The target is an EVE domain-containing protein, with this sequence: MADWIYILNPHRDVLDQEPCDKEKILGLAQEDPEAEFWLSRRNRMVPGDRVWFFFTSPDAAIAAVGEVDEEPRVDPDDPDVSYLVPVTLLADATKALYRAPVGRDELGLGQVRSVQKVKPAALPVLLARAGL

The starting design is an 80-residue minibinder: GSIEILPDVIKLISPKDEIVYIFVGKKKVRIAVRAPGRSIYRVYKFNAKLITEEDIRAVLARYGLAKFAKRTFESVLRRR

Predicted complex (target, then binder):
């Protein structure tokens, strides 16, 4: 099991025809304790890995977390560049992170790539803030 | 709108060019929807043994695809 930071940009990423910001993800977590959505970027994520969602400006913080629940597959419409990565939200952890997001400085992040592993030093902070 | 029945997936395209994939697994049926030109899918999950045509119609109706509910459900049943 690995822990990943996945960047969501509310100015570019759309979920259910709305900007994919922390409020949209919170709404899914409130509606369904097993809410799922699919991501297009994989890196080396596999089932059982945790995905910590970093929302870009203005938040610049992690405010949601999910788990990869099945083996990712290539996107049939864009098989050379895109994946279908099934992620189920950890609903209670996401609610906790919404109330107390984990900022860039707390994560020890320098230059942020679209999908990267959580640094070992940052993981205890994330787990404590998420109540995991 | 349109429907395409493929070996591993049912694909629909809404009147607004939203893409809908339906994956039929052993335990779950997943209906995944994304906006045109975007990369994140909204997913609706159902228990594969308990899913009904009404469940499918309710999701598809949100995207102007209700007329395909019966064909979709028939295909889901055949894949079980």
């Amino acid at each position: 099991m690995a822990d990943w930071i996945y960047i969501l940009n509310p100015h570019r990423d759309v979920l259910d025809q709305e900007p994919c910001d922390k409020e949209k993800i919170l709404g899914l977590a409130q509606e369904d304790p097993e809410a799922e959505f699919w991501l297009s970027r994989r890196n080396r994520m596999v089932p059982g890995d945790r995905v910590w969602f970093f929302f870009t400006s203005p938040d610049a913080a992690i405010a949601a977390v999910g788990e990869v629940d099945e083996e990712p597959r290539v996107d049939p419409d864009d098989p050379d560049v895109s994946y279908l990565v099934p992620v189920t939200l950890l609903a209670d952890a996401t609610k906790a992170l919404y109330r107390a997001p984990v900022g860039r400085d707390e994560l020890g992040l320098g230059q942020v790539r679209s999908v990267q592993k959580v640094k070992p030093a940052a993981l205890p902070v994330l787990l404590a803030r998420a109540g995991l | 709108g349109s429907i395409e029945i493929l070996p591993d997936v049912i694909k629909l395209i809404s009147p607004k060019d939203e893409i809908v994939y339906i994956f039929v697994g052993k335990k779950k049926v997943r209906i995944a929807v994304r906006a045109p030109g975007r990369s994140i899918y909204r997913v609706y999950k159902f228990n594969a043994k308990l899913i009904t045509e009404e469940d499918i119609r309710a999701v598809l109706a949100r995207y102007g695809l209700a007329k395909f509910a019966k064909r979709t459900f028939e295909s889901v049943l055949r894949r079980r």

The binder lays one of its strands alongside the target strand carrying Glu36, Phe37 and Trp38. Two acidic target loops flank the site, one containing Asp13 and Asp16, the other Asp75 and Asp77. Every structure and outcome here is a computed prediction, with nothing measured in a lab. Each mutant is made from the best design so far and compared with it.

The binder's Glu18 rests against the target's Gln17 and hydrogen-bonds to it. If we swap in Glu18→His, does the binder hold on any differently? Not really; the predicted hold is about the same, so Glu18 stays. Histidine still touches Gln17 but gives up the hydrogen bond, which suggests that bond is worth little.

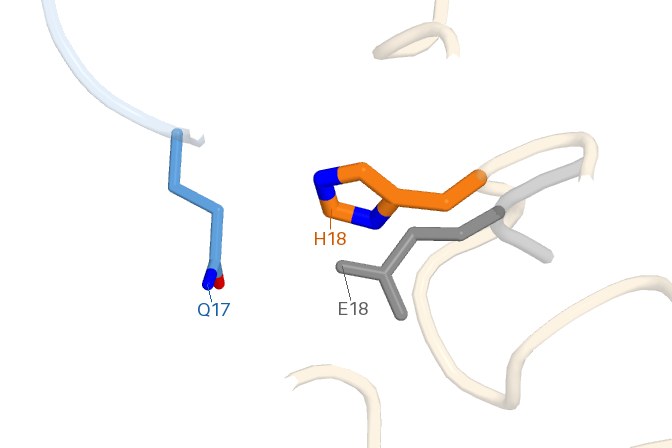
Glu18→His beside the target's Gln17, with the old side chain in gray, the new one in orange and target residues in blue. Here and below, any dashes link polar atoms that lie close in one sampled model; only those that persist from model to model count as bonds in the text.

The binder's Arg30 lies against target Trp38 and forms salt bridges with Glu36 and Glu70, while its Arg42 pairs with target Asp16 and Glu31 and touches Leu28. How do Arg30→Met and Arg42→Pro together affect recognition? Predicted recognition suffers, and neither change is kept. No reliable bound arrangement emerges. Lost salt bridges or a strand distorted by proline could be responsible, but we cannot separate the two changes.

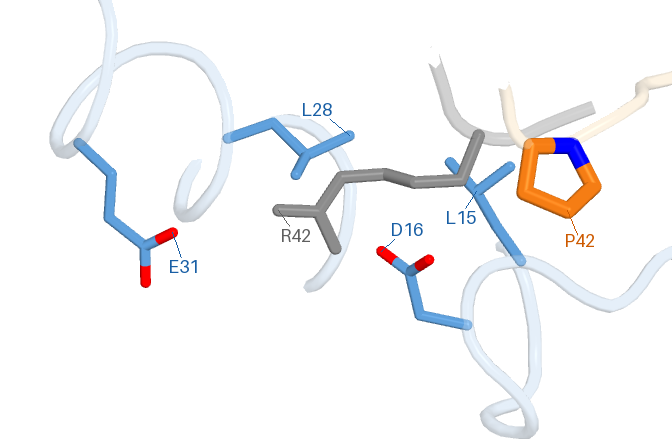
Arg42→Pro with the target's Leu15, Asp16, Leu28 and Glu31.

The binder's Tyr21 leans on target Pro76 and hydrogen-bonds to Asp77. Is Tyr21→Phe likely to make the binder stickier? No, predicted binding is essentially unchanged, and tyrosine stays. Phenylalanine contacts both Pro76 and Asp77, so the ring seems to matter more here than the hydroxyl.

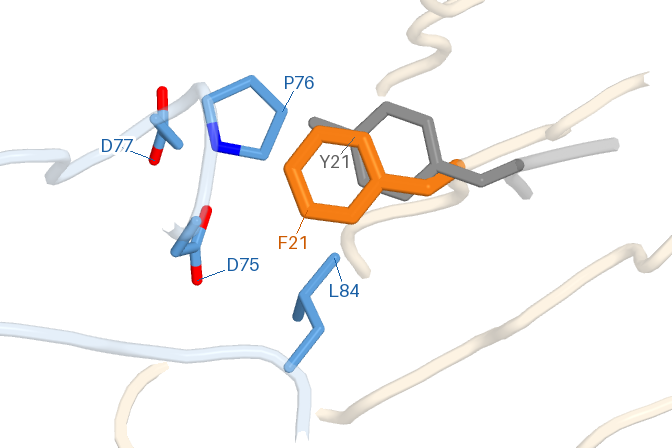
Tyr21→Phe with the target's Asp75, Pro76, Asp77 and Leu84.

The binder's Phe23 sits against target Trp38, Arg73 and Leu84, and its Val43 against target Glu36, Phe37 and Trp38. Is the mutant with Phe23→Tyr and Val43→Met a stronger binder? No, it is predicted to bind about as well, and we carry neither forward. Methionine keeps all of valine's partners, and tyrosine loses only Arg73. Both still cover Trp38, which may be why the pair is tolerated.

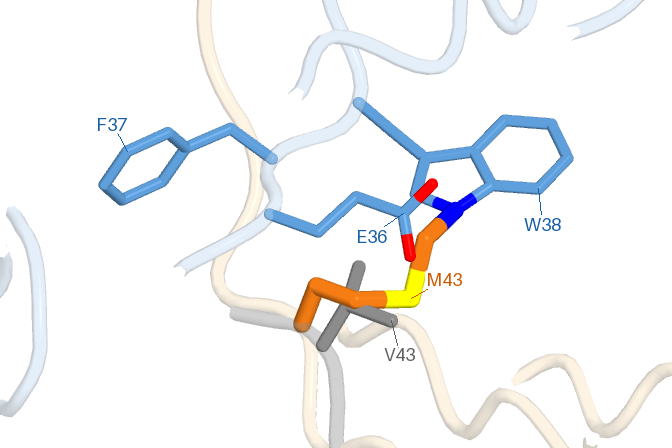
Val43→Met with the target's Glu36, Phe37 and Trp38.

On the binder's pairing strand, Ile40 nestles among target Asp13, Cys20 and Phe37, while Arg42 reaches target Asp16, Leu28 and Glu31. Would Ile40→Trp with Arg42→Trp disrupt binding or help it? Predicted binding is severely disrupted, and the mutant is set aside. The binder cannot be placed with confidence. Two bulky rings on the same face of the strand plausibly overcrowd the interface, though either alone might be to blame.

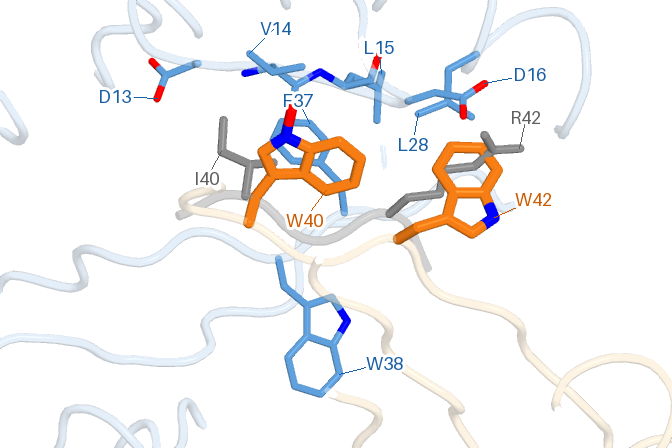
Ile40→Trp and Arg42→Trp with the target's Asp13, Val14, Leu15, Asp16, Leu28, Phe37 and Trp38.

Stay with the binder's Ile40 and its target neighbours Asp13, Cys20 and Phe37. If we swap in Ile40→Pro, does the hold change? Yes, the binder is predicted to hold on far better, and this becomes the best design so far. Proline keeps Asp13 and Phe37 and trades Cys20 for target Leu8. Across the site, binder Tyr21 gains a hydrogen bond to target Asp75. The compact, rigid ring may seat the strand more favorably in this design.

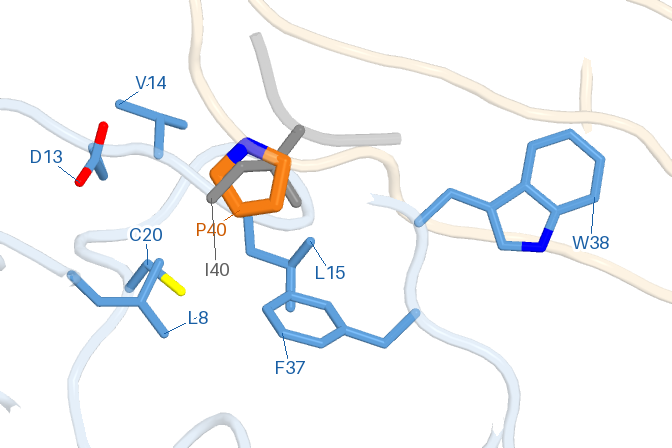
Ile40→Pro among target residues including Leu8, Asp13, Cys20 and Phe37.

The binder's Glu18 still hydrogen-bonds to target Gln17. What does Glu18→Ser do to recognition? Modelled recognition looks essentially the same, so glutamate remains. The short serine makes no lasting contact with the target. Taken with the histidine mutant, this suggests position 18 contributes little.

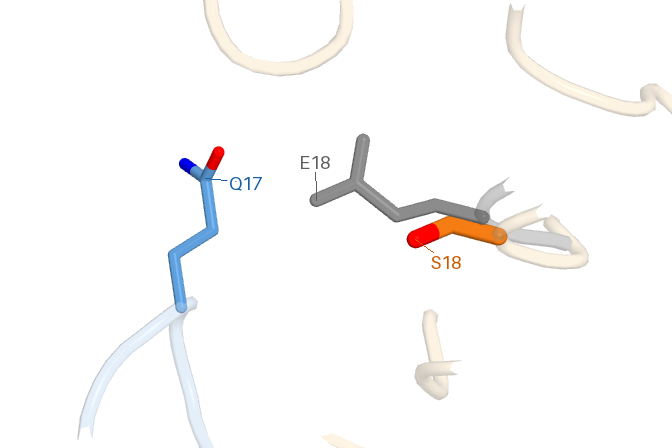
Glu18→Ser with the target's Gln17.

The binder's Ser39, in the loop before the pairing strand, hydrogen-bonds with target Val14 and Ser40. Its Lys45 forms salt bridges with target Asp32 and Glu36 and bonds to the Glu34 backbone. Are Ser39→Asp and Lys45→Val likely to make it stickier? No, it is predicted to be far less sticky, and both are dropped. Aspartate finds new target partners, including Tyr6 and a salt bridge with Arg41, but valine only grazes Glu36, and binder Pro40 loses target Leu8 and Asp13. Removing a positive charge and adding a negative one probably suits this acidic site poorly, though each change's share is unknown.

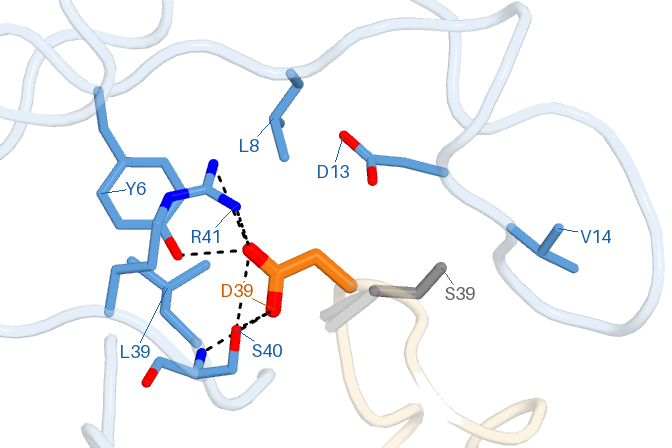
Ser39→Asp among target residues including Tyr6, Asp13, Val14, Ser40 and Arg41.

The binder's small Ala32 lies directly against target Trp38. Is the Ala32→Lys mutant a stronger binder? No, it is predicted to be much weaker, so alanine stays. Lysine still touches Trp38 and adds a salt bridge to target Asp75. However, binder Tyr21 loses its hydrogen bond to that aspartate, and binder Lys11 loses target Asp77. The long side chain seems to displace more than it adds.

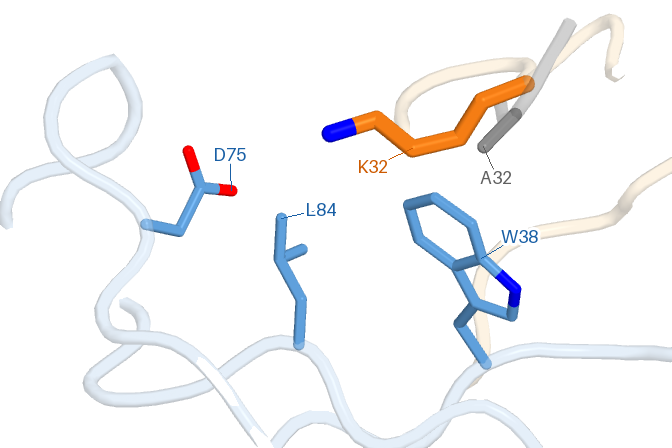
Ala32→Lys with the target's Trp38, Asp75 and Leu84.

The binder's Val43 now touches target Glu36 and Trp38. Would Val43→Leu disrupt binding or help it? Binding is predicted to weaken, and we keep valine. Leucine has the same partners, but binder Arg30 leaves target Glu36 for Glu70 and comes close to the target's positive Arg73. Since methionine was tolerated here in a double mutant, leucine's shape is a likelier cause than size alone.

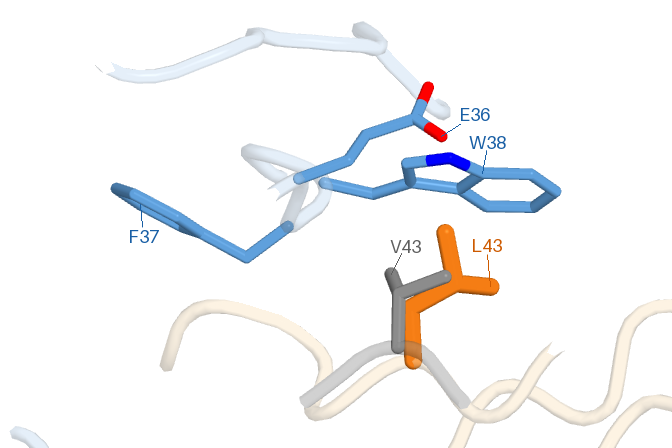
Val43→Leu with the target's Glu36, Phe37 and Trp38.

In the best design so far, the binder's Arg42 lies along target Leu15, Asp16 and Leu28 without forming a salt bridge. If we swap in Arg42→Thr, does the binder hold on any differently? Yes, its predicted hold improves, and we carry this mutant forward. Threonine sits against Asp16 and hydrogen-bonds to its backbone, while binder Tyr41 adds contacts with target Ser40 and Tyr83. A short, strand-favoring residue with a hydroxyl probably fits better than a long one whose charge goes unpaired.

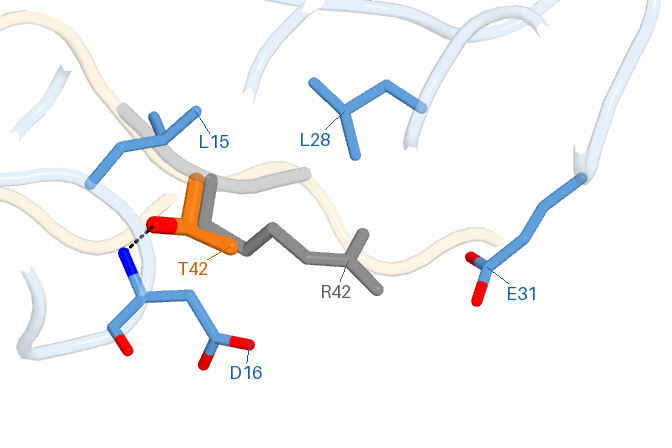
Arg42→Thr with the target's Leu15, Asp16, Leu28 and Glu31.

The binder's Pro40 now contacts target Leu8, Asp13, Leu15 and Phe37. How does Pro40→Ile affect recognition with binder Thr42 in place? Recognition is predicted to suffer, so this mutant is not kept. Isoleucine retains all those partners and adds target Cys20, so the local contacts do not explain the decline.

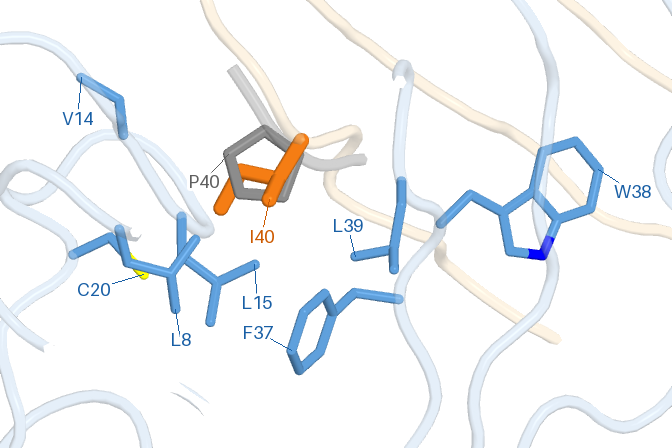
Pro40→Ile among target residues including Leu8, Leu15, Cys20 and Phe37.

Next door, the binder's Ser39 touches target Asp13 and Val14 and hydrogen-bonds with Val14 and Ser40. Is Ser39→Asn likely to make the binder stickier? No, it is predicted to be less sticky, and serine stays. Asparagine keeps only the bond to the Val14 backbone, and binder Pro40 loses target Leu8, as it did in the mutant containing Asp39. This loop may need a small residue at 39 to settle closely.

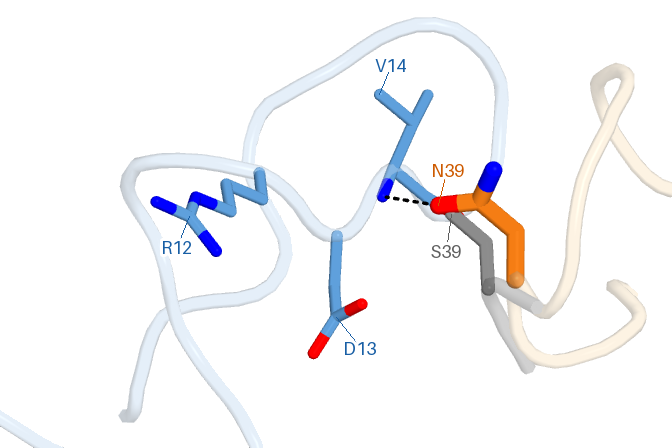
Ser39→Asn with the target's Arg12, Asp13 and Val14.

The binder's Arg30 lies across target Trp38 and pairs with Glu36, and its Arg34 pairs with target Asp78. Is the mutant with Arg30→Ser and Arg34→Lys a stronger binder? No, it is a weaker one in the prediction, so both arginines remain. Serine touches Trp38 but loses Glu36, and lysine finds no steady partner. The missing salt bridges are a likely cause, though we cannot say which matters more.

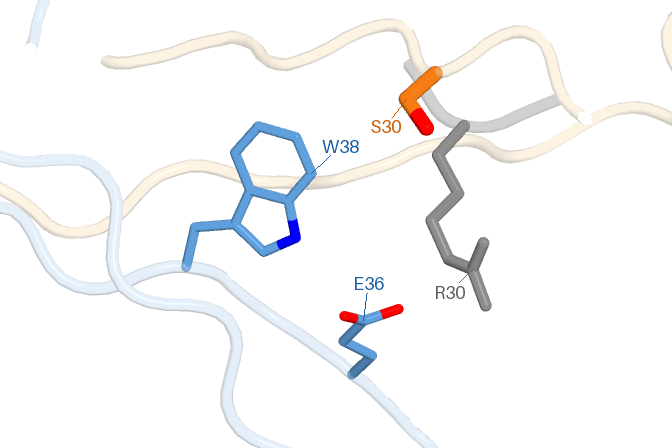
Arg30→Ser with the target's Glu36 and Trp38.

The binder's loop residue Arg38 hydrogen-bonds with target Ser40, Arg41 and Asp80, with its positive charge close to that of Arg41. Binder Pro40 touches target Leu8, Asp13, Leu15 and Phe37. Would Arg38→Ser with Pro40→Ile disrupt binding or help it? The pair enhances predicted binding and becomes the best design so far. Serine tucks against target Asp13 and bonds to the Val14 backbone, while isoleucine contacts target Asp13, Val14, Leu15, Cys20 and Phe37. Because Pro40→Ile alone was unfavorable in the same design, the gain points to Ser38, which probably relieves charge repulsion and lets the loop fit more closely.

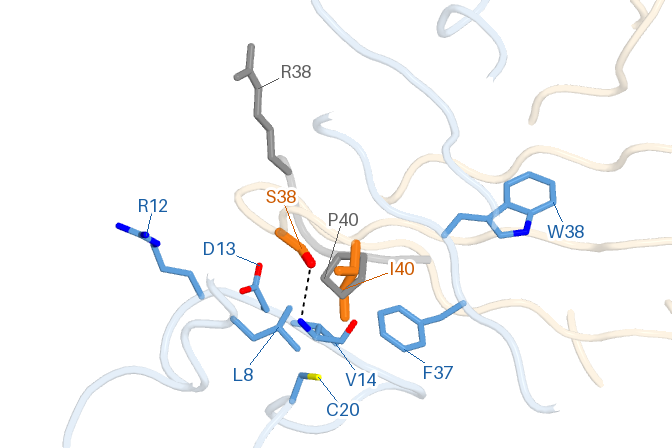
Arg38→Ser and Pro40→Ile among target residues including Arg12, Asp13, Val14, Cys20 and Phe37.

The binder's Phe23 still meets target Trp38, Arg73 and Leu84, and its Tyr44 hydrogen-bonds to target Asp16. If we swap in Phe23→Tyr and Tyr44→Leu, is the hold any different? Not really; the computed hold is much as before, and neither is adopted. The new tyrosine keeps phenylalanine's partners, while leucine has no persistent target contact. Either ring seems to serve at 23, and the bond from 44 looks dispensable.

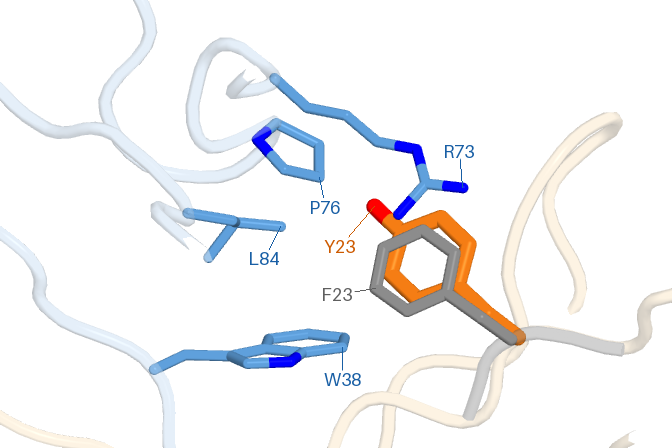
Phe23→Tyr with the target's Trp38, Arg73, Pro76 and Leu84.

The binder's Tyr41 pairs backbone to backbone with target Trp38, rests against Trp38, Ser40 and Leu84, and hydrogen-bonds to Asp75. What is the effect of Tyr41→Leu on recognition? Predicted recognition suffers, and tyrosine stays. Leucine preserves the backbone pairing and the contacts with Trp38 and Leu84, but loses Ser40 and Asp75. Tyrosine probably suits this spot because it offers both a broad nonpolar face and a hydroxyl that reaches the acidic loop.

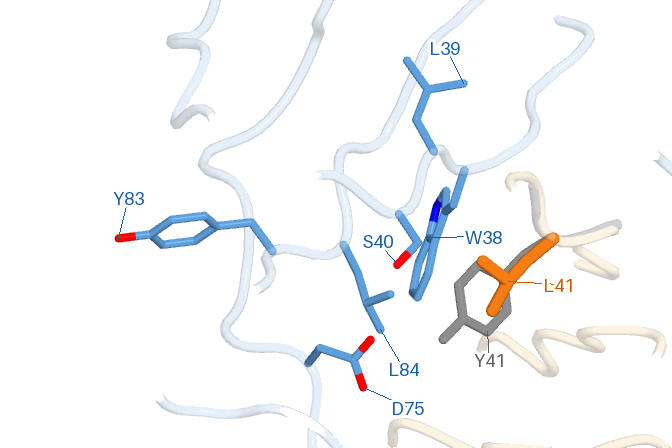
Tyr41→Leu among target residues including Trp38, Ser40, Asp75 and Leu84.

The best design overall carries Arg38→Ser and Arg42→Thr, with position 40 back at isoleucine. It has a confidently modelled interface and is predicted to bind far better than the starting design: GSIEILPDVIKLISPKDEIVYIFVGKKKVRIAVRAPGSSIYTVYKFNAKLITEEDIRAVLARYGLAKFAKRTFESVLRRR

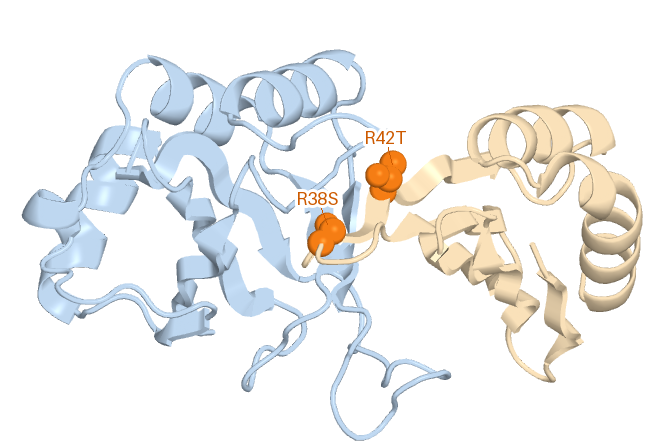
The whole final complex, with the target in pale blue, the binder in pale orange and side chains that differ from the start as orange spheres.

So what does this target want from a binder? The predictions favor a strand paired with the target's backbone at Trp38, with that tryptophan surrounded by binder side chains: tyrosine at 41, an aromatic ring at 23, a small alanine at 32 and valine at 43. Around this core they favor positive charges that reach acidic partners, with binder Arg30 and Lys45 at target Glu36 and binder Lys11 at target Asp77. Binder positions 18 and 44 appear to matter little.

Facing the target loop from Asp13 to Asp16, the predictions favor small hydroxyl-bearing residues, namely the binder's Ser38, Ser39 and Thr42, and a moderately sized nonpolar residue at 40. Proline outperforms isoleucine there when 38 is arginine, but it was never tried alongside Ser38.

They disfavor arginine at binder positions 38 and 42, lysine at 32, asparagine at 39 and leucine at 41 or 43. Less certainly, since these changes came in pairs, they also disfavor tryptophans at 40 and 42, proline at 42, aspartate at 39, and giving up the binder's Arg30, Arg34 or Lys45.